An arginine on one helix of the target, an EthD domain-containing protein, stood out from a site lined largely with hydrophobic side chains. The starting nanobody met it with CDR1 and CDR3, while CDR2 lay against a nearby loop.

Target sequence: MIKVTVMYPYTEGARFDHTYYRDMHMPMVKARLGSACAYYTIDKGLTGRVPAEPPAFVAMCGFICDSVEGYEAAIQPHRAEILGDIANYTDIVPVVQVSEVIVERLDL

Starting nanobody: QLQLVESGGGLVQAGGSMRLSCAASGSTDFYIMGWHRQAPGKQRELVAAILEDATAYDDSVKGRFTISRDNTKNTVYLQMNSLKVEDTAVYYCARSDLFIPLRVYWGQGTQVTVSS

Predicted structure:
């Protein structure tokens, strides 16, 4: 089980439309991933390490998938559509990390 | 295979300007195109990145360097102004995929030397 995390660095003056991201972009990406992605999360950045600091990331998402290969195979045919939609909600260049999920605790 | 060829490097006096070019043998559309640099004895570091019209810069180059691309020529540029001795490095062009971050293509690099 792997997690694909897409993170948008907080950049002073940069645009991020959280409503479009939540309601338009992410549902579209999930539909294209289909069964290759079990579920996703969307996070809105609140604060950094101290209360007065901006968050390190204005927004991020996580896709929980069975494998990297399944994720890549499902998303690759749609890359132009998905990447072309980014301009509709942000001018930030995102950062991506692929992680192995070591523990998932849903019963807490 | 995708090839990236950097050009435009050389010797320049501090305070001067230089423009680097990166010609790609394939599409740059919907890829993260980046300029990285490596000074002697240091690790390679990101200088600037562009994804379509979105740009990002390292804090050390903000206001001095500008990344741009010509999508009709599959070419990415780095305009470097107000150059400092600390900017001396080999500059590398890179193409990466936002969704497949394991695959990064690198150019061979171009030397930029800033003299005092």
């Amino acid at each position: 089980m792997i997690k694909v995390t897409v993170m948008y660095p907080y950049t002073e003056g940069a645009r991020f439309d959280h409503t479009y991201y939540r309601d338009m972009h992410m549902p579209m990406v999930k539909a294209r991933l289909g069964s290759a992605c079990a579920y996703y999360t969307i996070d809105k950045g609140l604060t950094g390490r101290v209360p007065a600091e901006p968050p390190a990331f204005v927004a991020m998402c996580g896709f929980i998938c069975d494998s990297v290969e399944g994720y890549e195979a499902a998303i690759q045919p749609h890359r132009a559509e998905i990447l072309g939609d980014i301009a509709n909600y942000t001018d930030i260049v995102p950062v991506v990390q692929v992680s192995e999920v070591i523990v998932e605790r849903l019963d807490l | 295979q995708l090839q990236l060829v950097e050009s435009g490097g050389g010797l320049v006096q501090a305070g001067g300007s230089m423009r680097l070019s990166c010609a790609a043998s394939g599409s740059t559309d919907f890829y993260i195109m980046g300029w990285h640099r490596q000074a002697p004895g240091k690790q390679r570091e990101l200088v600037a990145a562009i994804l379509e019209d979105a740009t990002a810069y390292d804090d050390s180059v903000k206001g001095r360097f500008t990344i741009s691309r010509d999508n009709t020529k599959n070419t990415v540029y780095l305009q470097m102004n107000s150059l400092k001795v600390e900017d001396t490095a080999v500059y590398y062009c890179a193409r990466s995929d936002l969704f497949i971050p394991l695959r990064v293509y690198w150019g061979q690099g171009t030397q930029v030397t800033v003299s005092s």

All structures and binding outcomes here were computed by a predictive model, not measured. Residues are numbered sequentially along each chain, without an antibody scheme. Each mutant was made from and compared with the current lead, initially the starting nanobody.

When F30E was applied, predicted binding strengthened greatly. In CDR1, Phe30 had touched the target's Ala80, Leu83 and Gly84 and made a backbone hydrogen bond to Arg79. Glutamate kept the Leu83 contact and formed a salt bridge with Arg79, suggesting that charge pairing was worth more here than aromatic packing. This mutant became the current lead.

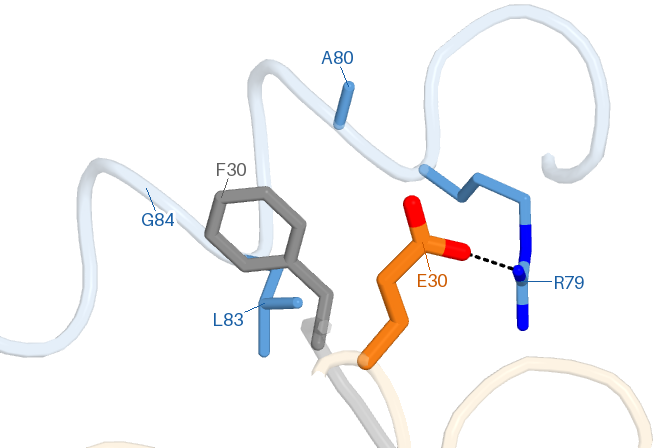
F30E, with the old side chain gray, the new one orange, and target Arg79, Ala80, Leu83 and Gly84 blue. In every panel, a dashed line is a polar contact in that particular model; the text follows the consensus of the predictions, so the two can differ.

According to the model, L51V sharply decreased binding. Leu51 in CDR2 had spanned the target's helical Leu83 and loop residues Val93 and Pro94. Valine reached only Val93, probably being too short to bridge the patch, and the binder's Glu30 lost its salt bridge.

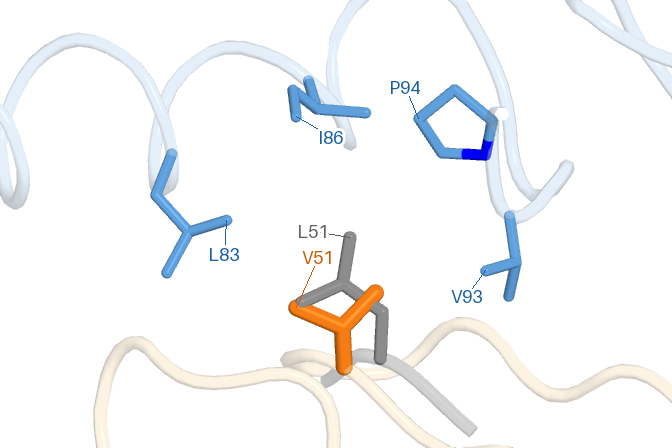
L51V beside target Leu83, Ile86, Val93 and Pro94.

With Y31L, the nanobody was predicted to bind far more loosely. Tyr31 in CDR1 had only grazed the target's Arg79, and the model gave no reliable placement with leucine, so the contacts left this loss unexplained.

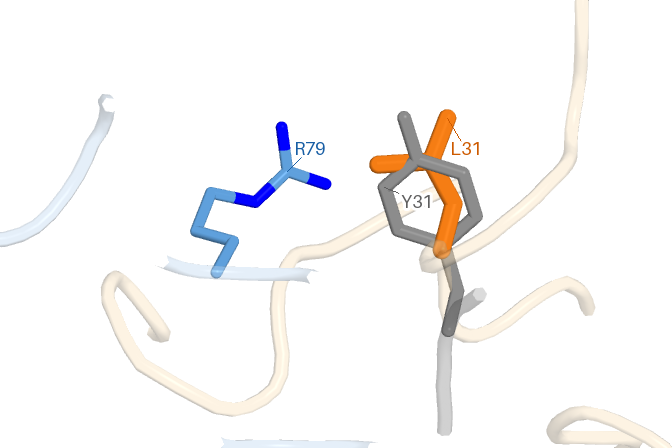
Y31L beside target Arg79.

When E30R+L51F was introduced, modelled binding weakened. Arg30 made a backbone hydrogen bond to the target's Arg79 but replaced the salt bridge with a potentially repulsive like charge, while Phe51 touched only target Val93. The whole pose shifted, and neither substitution could be blamed alone.

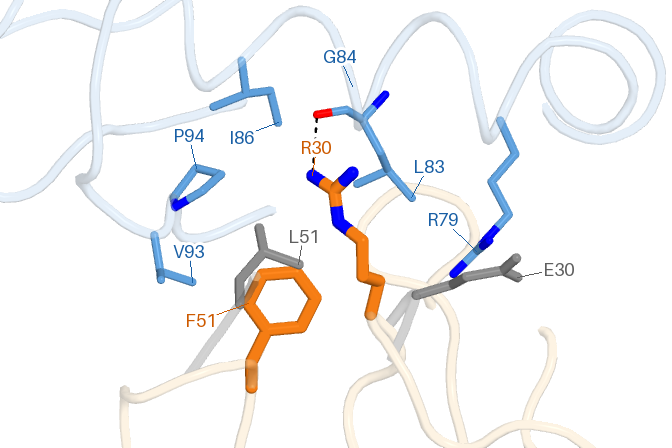
E30R+L51F near target Arg79, Leu83, Val93 and Pro94.

The model indicated that T55I+I100S increased binding. In CDR3, Ile100 had rested against the target's Glu72 and Gln76; serine kept the former contact and hydrogen-bonded to the latter. Position 55 in CDR2 stayed peripheral. A small hydroxyl group plausibly suited these polar neighbours, though its effect was not isolated. Both substitutions were carried forward.

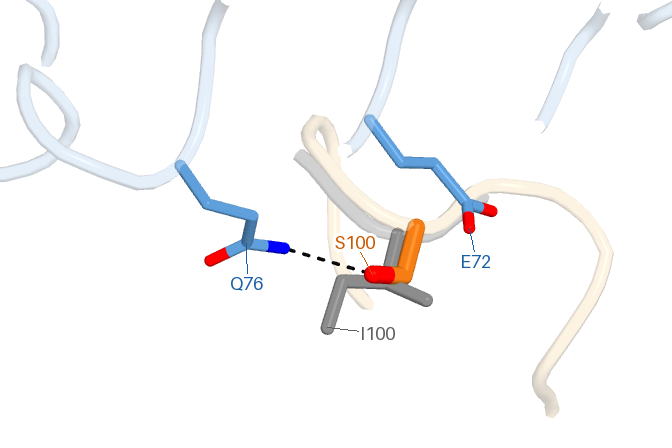
I100S beside target Glu72 and Gln76.

For L51A+I55N, the prediction was much looser binding. Ala51 touched the target's Val93 but gave up leucine's contacts with Leu83 and Pro94, while Asn55 remained at the margin. As with valine, shortening the binder's residue 51 probably left hydrophobic surface uncovered.

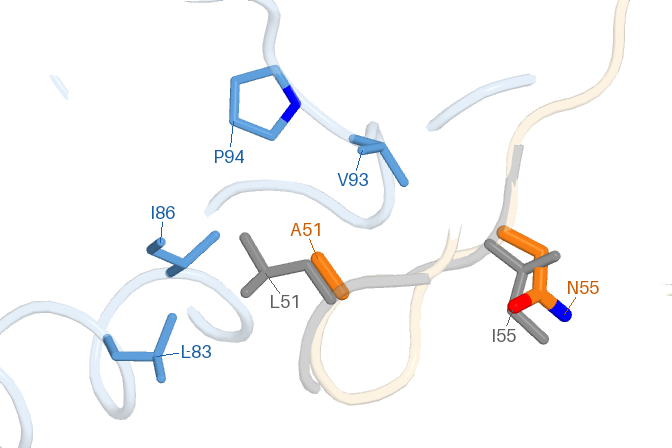
L51A+I55N near target Leu83, Val93 and Pro94.

When P101L+R103I was applied to CDR3, computed binding weakened greatly. Leu101 retained proline's contacts with the target's Tyr71, Val96 and Val98, adding Val4 and a backbone hydrogen bond to Glu72. Ile103, however, lost arginine's salt bridge to that glutamate. Losing the charge pair, proline's rigidity or both may have outweighed the added contacts.

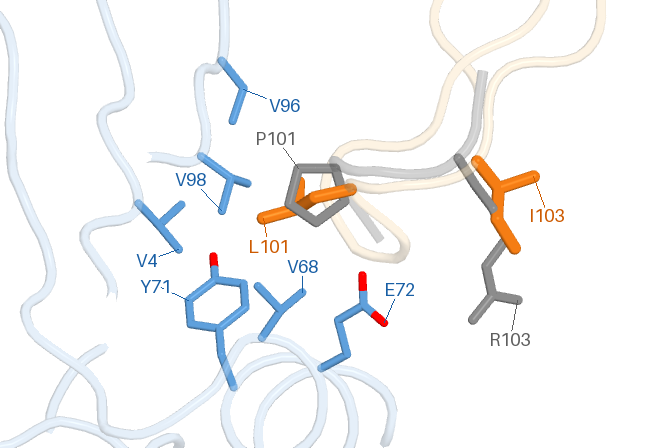
P101L+R103I among target Val4, Tyr71, Glu72, Val96 and Val98.

According to the model, E30Y+S100F markedly decreased binding. Tyr30 gained contact with the target's Ala80 but could not form the salt bridge to Arg79, and Phe100 lay against target Gln76 without serine's hydrogen bond. Aromatic bulk seemed a poor exchange for these polar interactions.

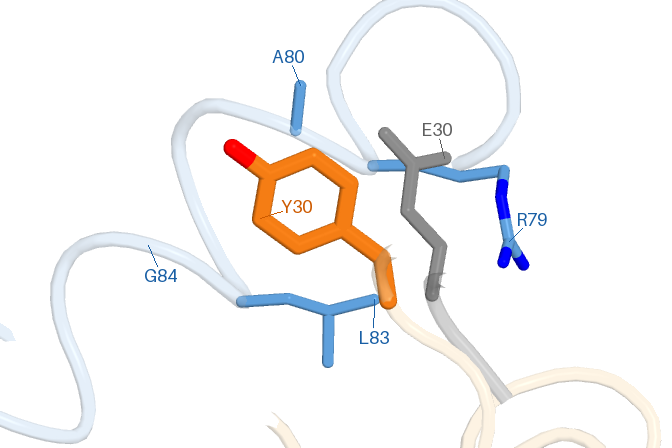
E30Y beside target Arg79, Ala80, Leu83 and Gly84.

With I55R, the nanobody was expected to bind about as well as the current lead. Arginine, like isoleucine, merely brushed the target's Asp91 and Val93, and no salt bridge formed. An opposite charge nearby was apparently not enough, and the lead kept Ile55.

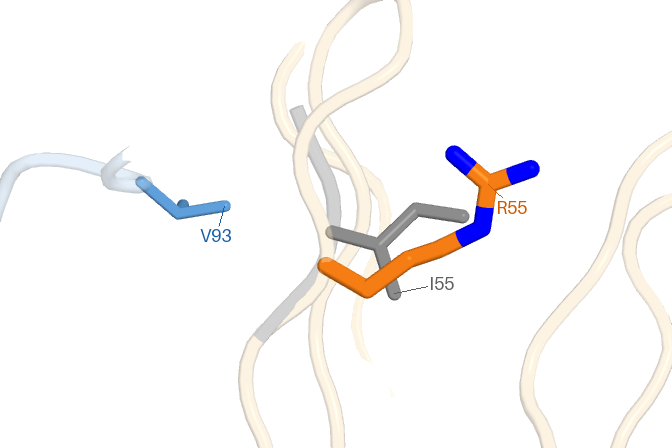
I55R beside target Val93.

When E52M+A56S was introduced into CDR2, predicted binding strengthened. Met52 settled against the target's Leu83, which glutamate had scarcely reached. Ser56 preserved alanine's packing against target Val93 and added a hydrogen bond to its backbone, showing that even a hydrophobic residue offers a polar partner. Either substitution could have helped, and both entered the current lead.

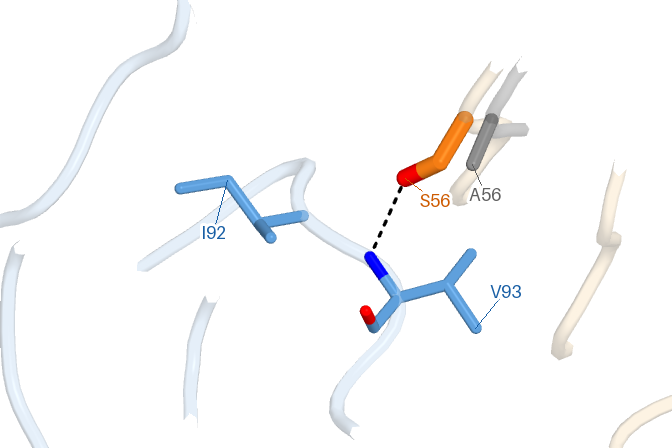
A56S beside target Ile92 and Val93.

In the model, F99L+L102F decreased binding. Both CDR3 positions kept their target partners: Ile75, Gln76, Arg79, Ile82 and Leu83 for residue 99, and Val68 and Val98 for residue 102. The binder's Leu98 lost its backbone hydrogen bond to target Tyr71, hinting at an altered loop fit, but the contacts gave no clear cause.

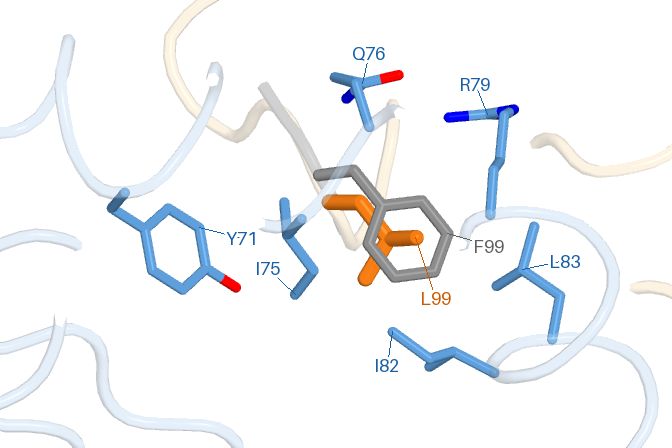
F99L among target Ile75, Gln76, Arg79, Ile82 and Leu83.

For A49M+M52V, computed binding was looser. In CDR2, Met49 touched the target's Val93 just as alanine had, while Val52 largely withdrew from target Leu83. Methionine's longer reach at position 52 may have mattered, although a cost from bulk at 49 could not be excluded.

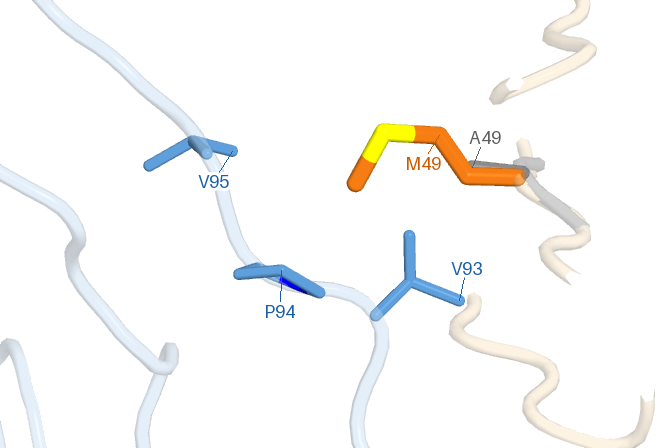
A49M beside target Val93, Pro94 and Val95.

When E30Y+S100I was applied, modelled binding weakened substantially. Tyr30 still touched the target's Leu83, and Ile100 its Glu72 and Gln76, but the salt bridge to Arg79 and serine's hydrogen bond to Gln76 were gone. Packing again appeared unable to replace them.

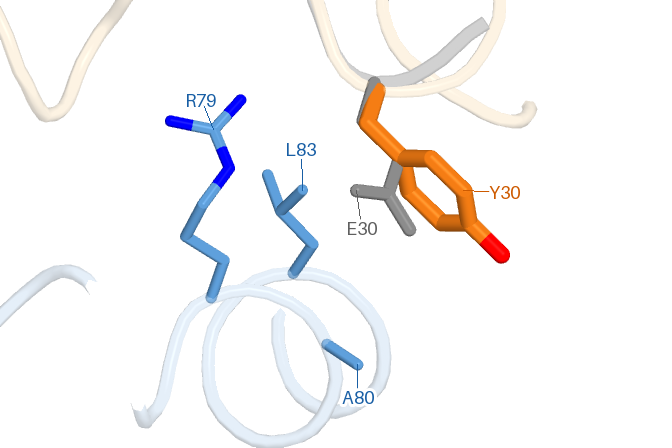
E30Y beside target Arg79, Ala80 and Leu83.

According to the model, E30M+L51S greatly decreased binding. Met30 traded the salt bridge for contact with the target's Ala80, and the small, polar Ser51 kept target Val93 but lost Leu83 and Pro94. The result probably reflected losing charge pairing and hydrophobic coverage together.

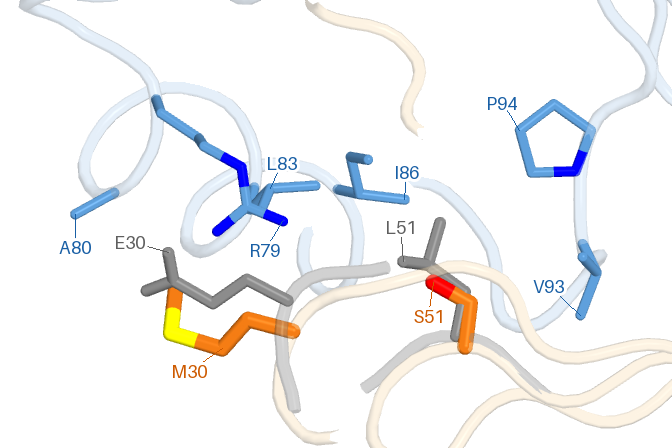
E30M+L51S near target Arg79, Ala80, Leu83, Val93 and Pro94.

With E30F+L98F, the nanobody was predicted to bind much more loosely. Phe98 in CDR3 kept leucine's contacts with the target's Pro94 and Val96 and reached Val6, but lost the backbone hydrogen bond to Tyr71. Phe30 undid the earlier salt bridge, which might alone explain the drop, so the effect of Phe98 remained uncertain.

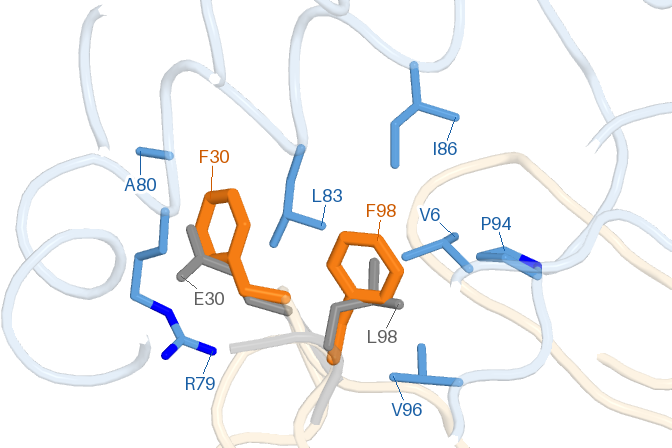
E30F+L98F near target Val6, Arg79, Leu83, Pro94 and Val96.

When Y31L+I32T was introduced into CDR1, expected binding weakened. In the current lead, Tyr31 leaned on the target's Arg79 and Ile32 on its Val93; both replacements made only glancing contact. An aromatic ring can lie along arginine and isoleucine suits valine, so either smaller side chain may have cost useful packing.

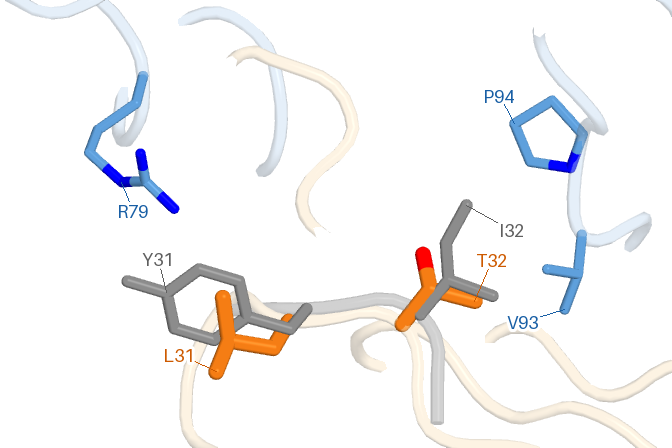
Y31L+I32T near target Arg79, Val93 and Pro94.

The model indicated that Y31L+S100I decreased binding. Leu31 again fell away from the target's Arg79, and Ile100 touched target Gln76 without a hydrogen bond. The binder's Met52 also lost contact with target Leu83, so the cost may have been spread across all three CDRs.

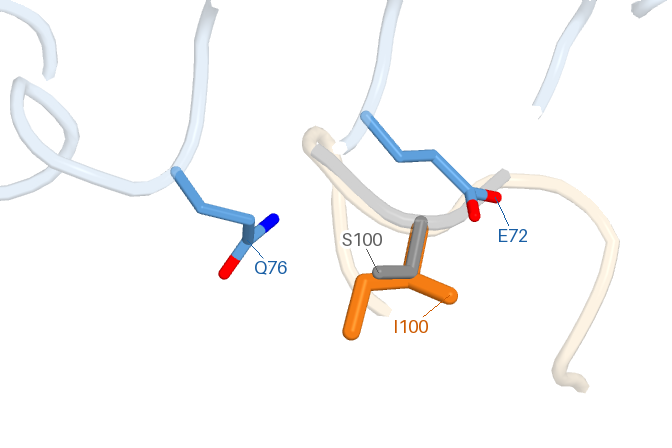
S100I beside target Glu72 and Gln76.

For E30Y alone, the prediction was looser binding. Tyrosine preserved the backbone hydrogen bond to the target's Arg79 and the contact with Leu83, but not the salt bridge, supporting a role for glutamate's charge. The loss was milder than for E30Y+S100I on the same lead, implying that the binder's Ser100 contributed too.

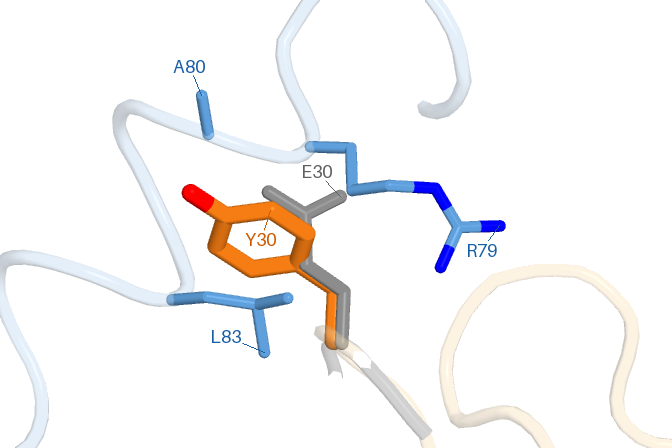
E30Y near target Arg79, Ala80 and Leu83.

The best design overall carried F30E+E52M+T55I+A56S+I100S. It was predicted to bind far better than the starting nanobody, with a confidently modelled interface.

Final nanobody: QLQLVESGGGLVQAGGSMRLSCAASGSTDEYIMGWHRQAPGKQRELVAAILMDAISYDDSVKGRFTISRDNTKNTVYLQMNSLKVEDTAVYYCARSDLFSPLRVYWGQGTQVTVSS

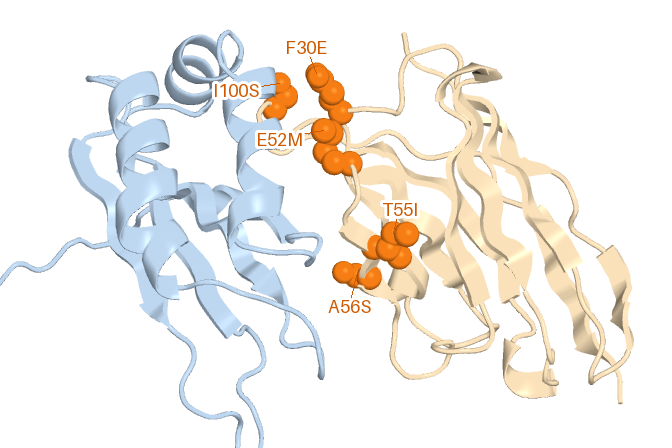
The final complex, with the target pale blue, the binder pale orange and side chains that differ from the start as orange spheres.

Against this target, the predictions favored a binder that surrounded Arg79, with acidic side chains at binder positions 30 and 97 and aromatic ones at 31 and 99. Along the same helix, the target's Glu72 and Gln76 were best matched by a small hydrogen-bonding serine at binder position 100.

The hydrophobic surface called for the right reach and shape. The favored binder used Leu51 to span the target's Leu83, Val93 and Pro94, and Leu98, Pro101 and Leu102 to cover the target's strand valines. Its Met52, Ser56 and Ile32 also looked useful, though only on evidence from paired substitutions, while position 55 accepted isoleucine or arginine.

The predictions argued against removing the binder's negative charge at 30, shortening Leu51, replacing Tyr31 with leucine, putting hydrophobic bulk at 100, or giving up Pro101 and Arg103 together. Mutants that gained packing at the expense of a salt bridge consistently fared worse in the model.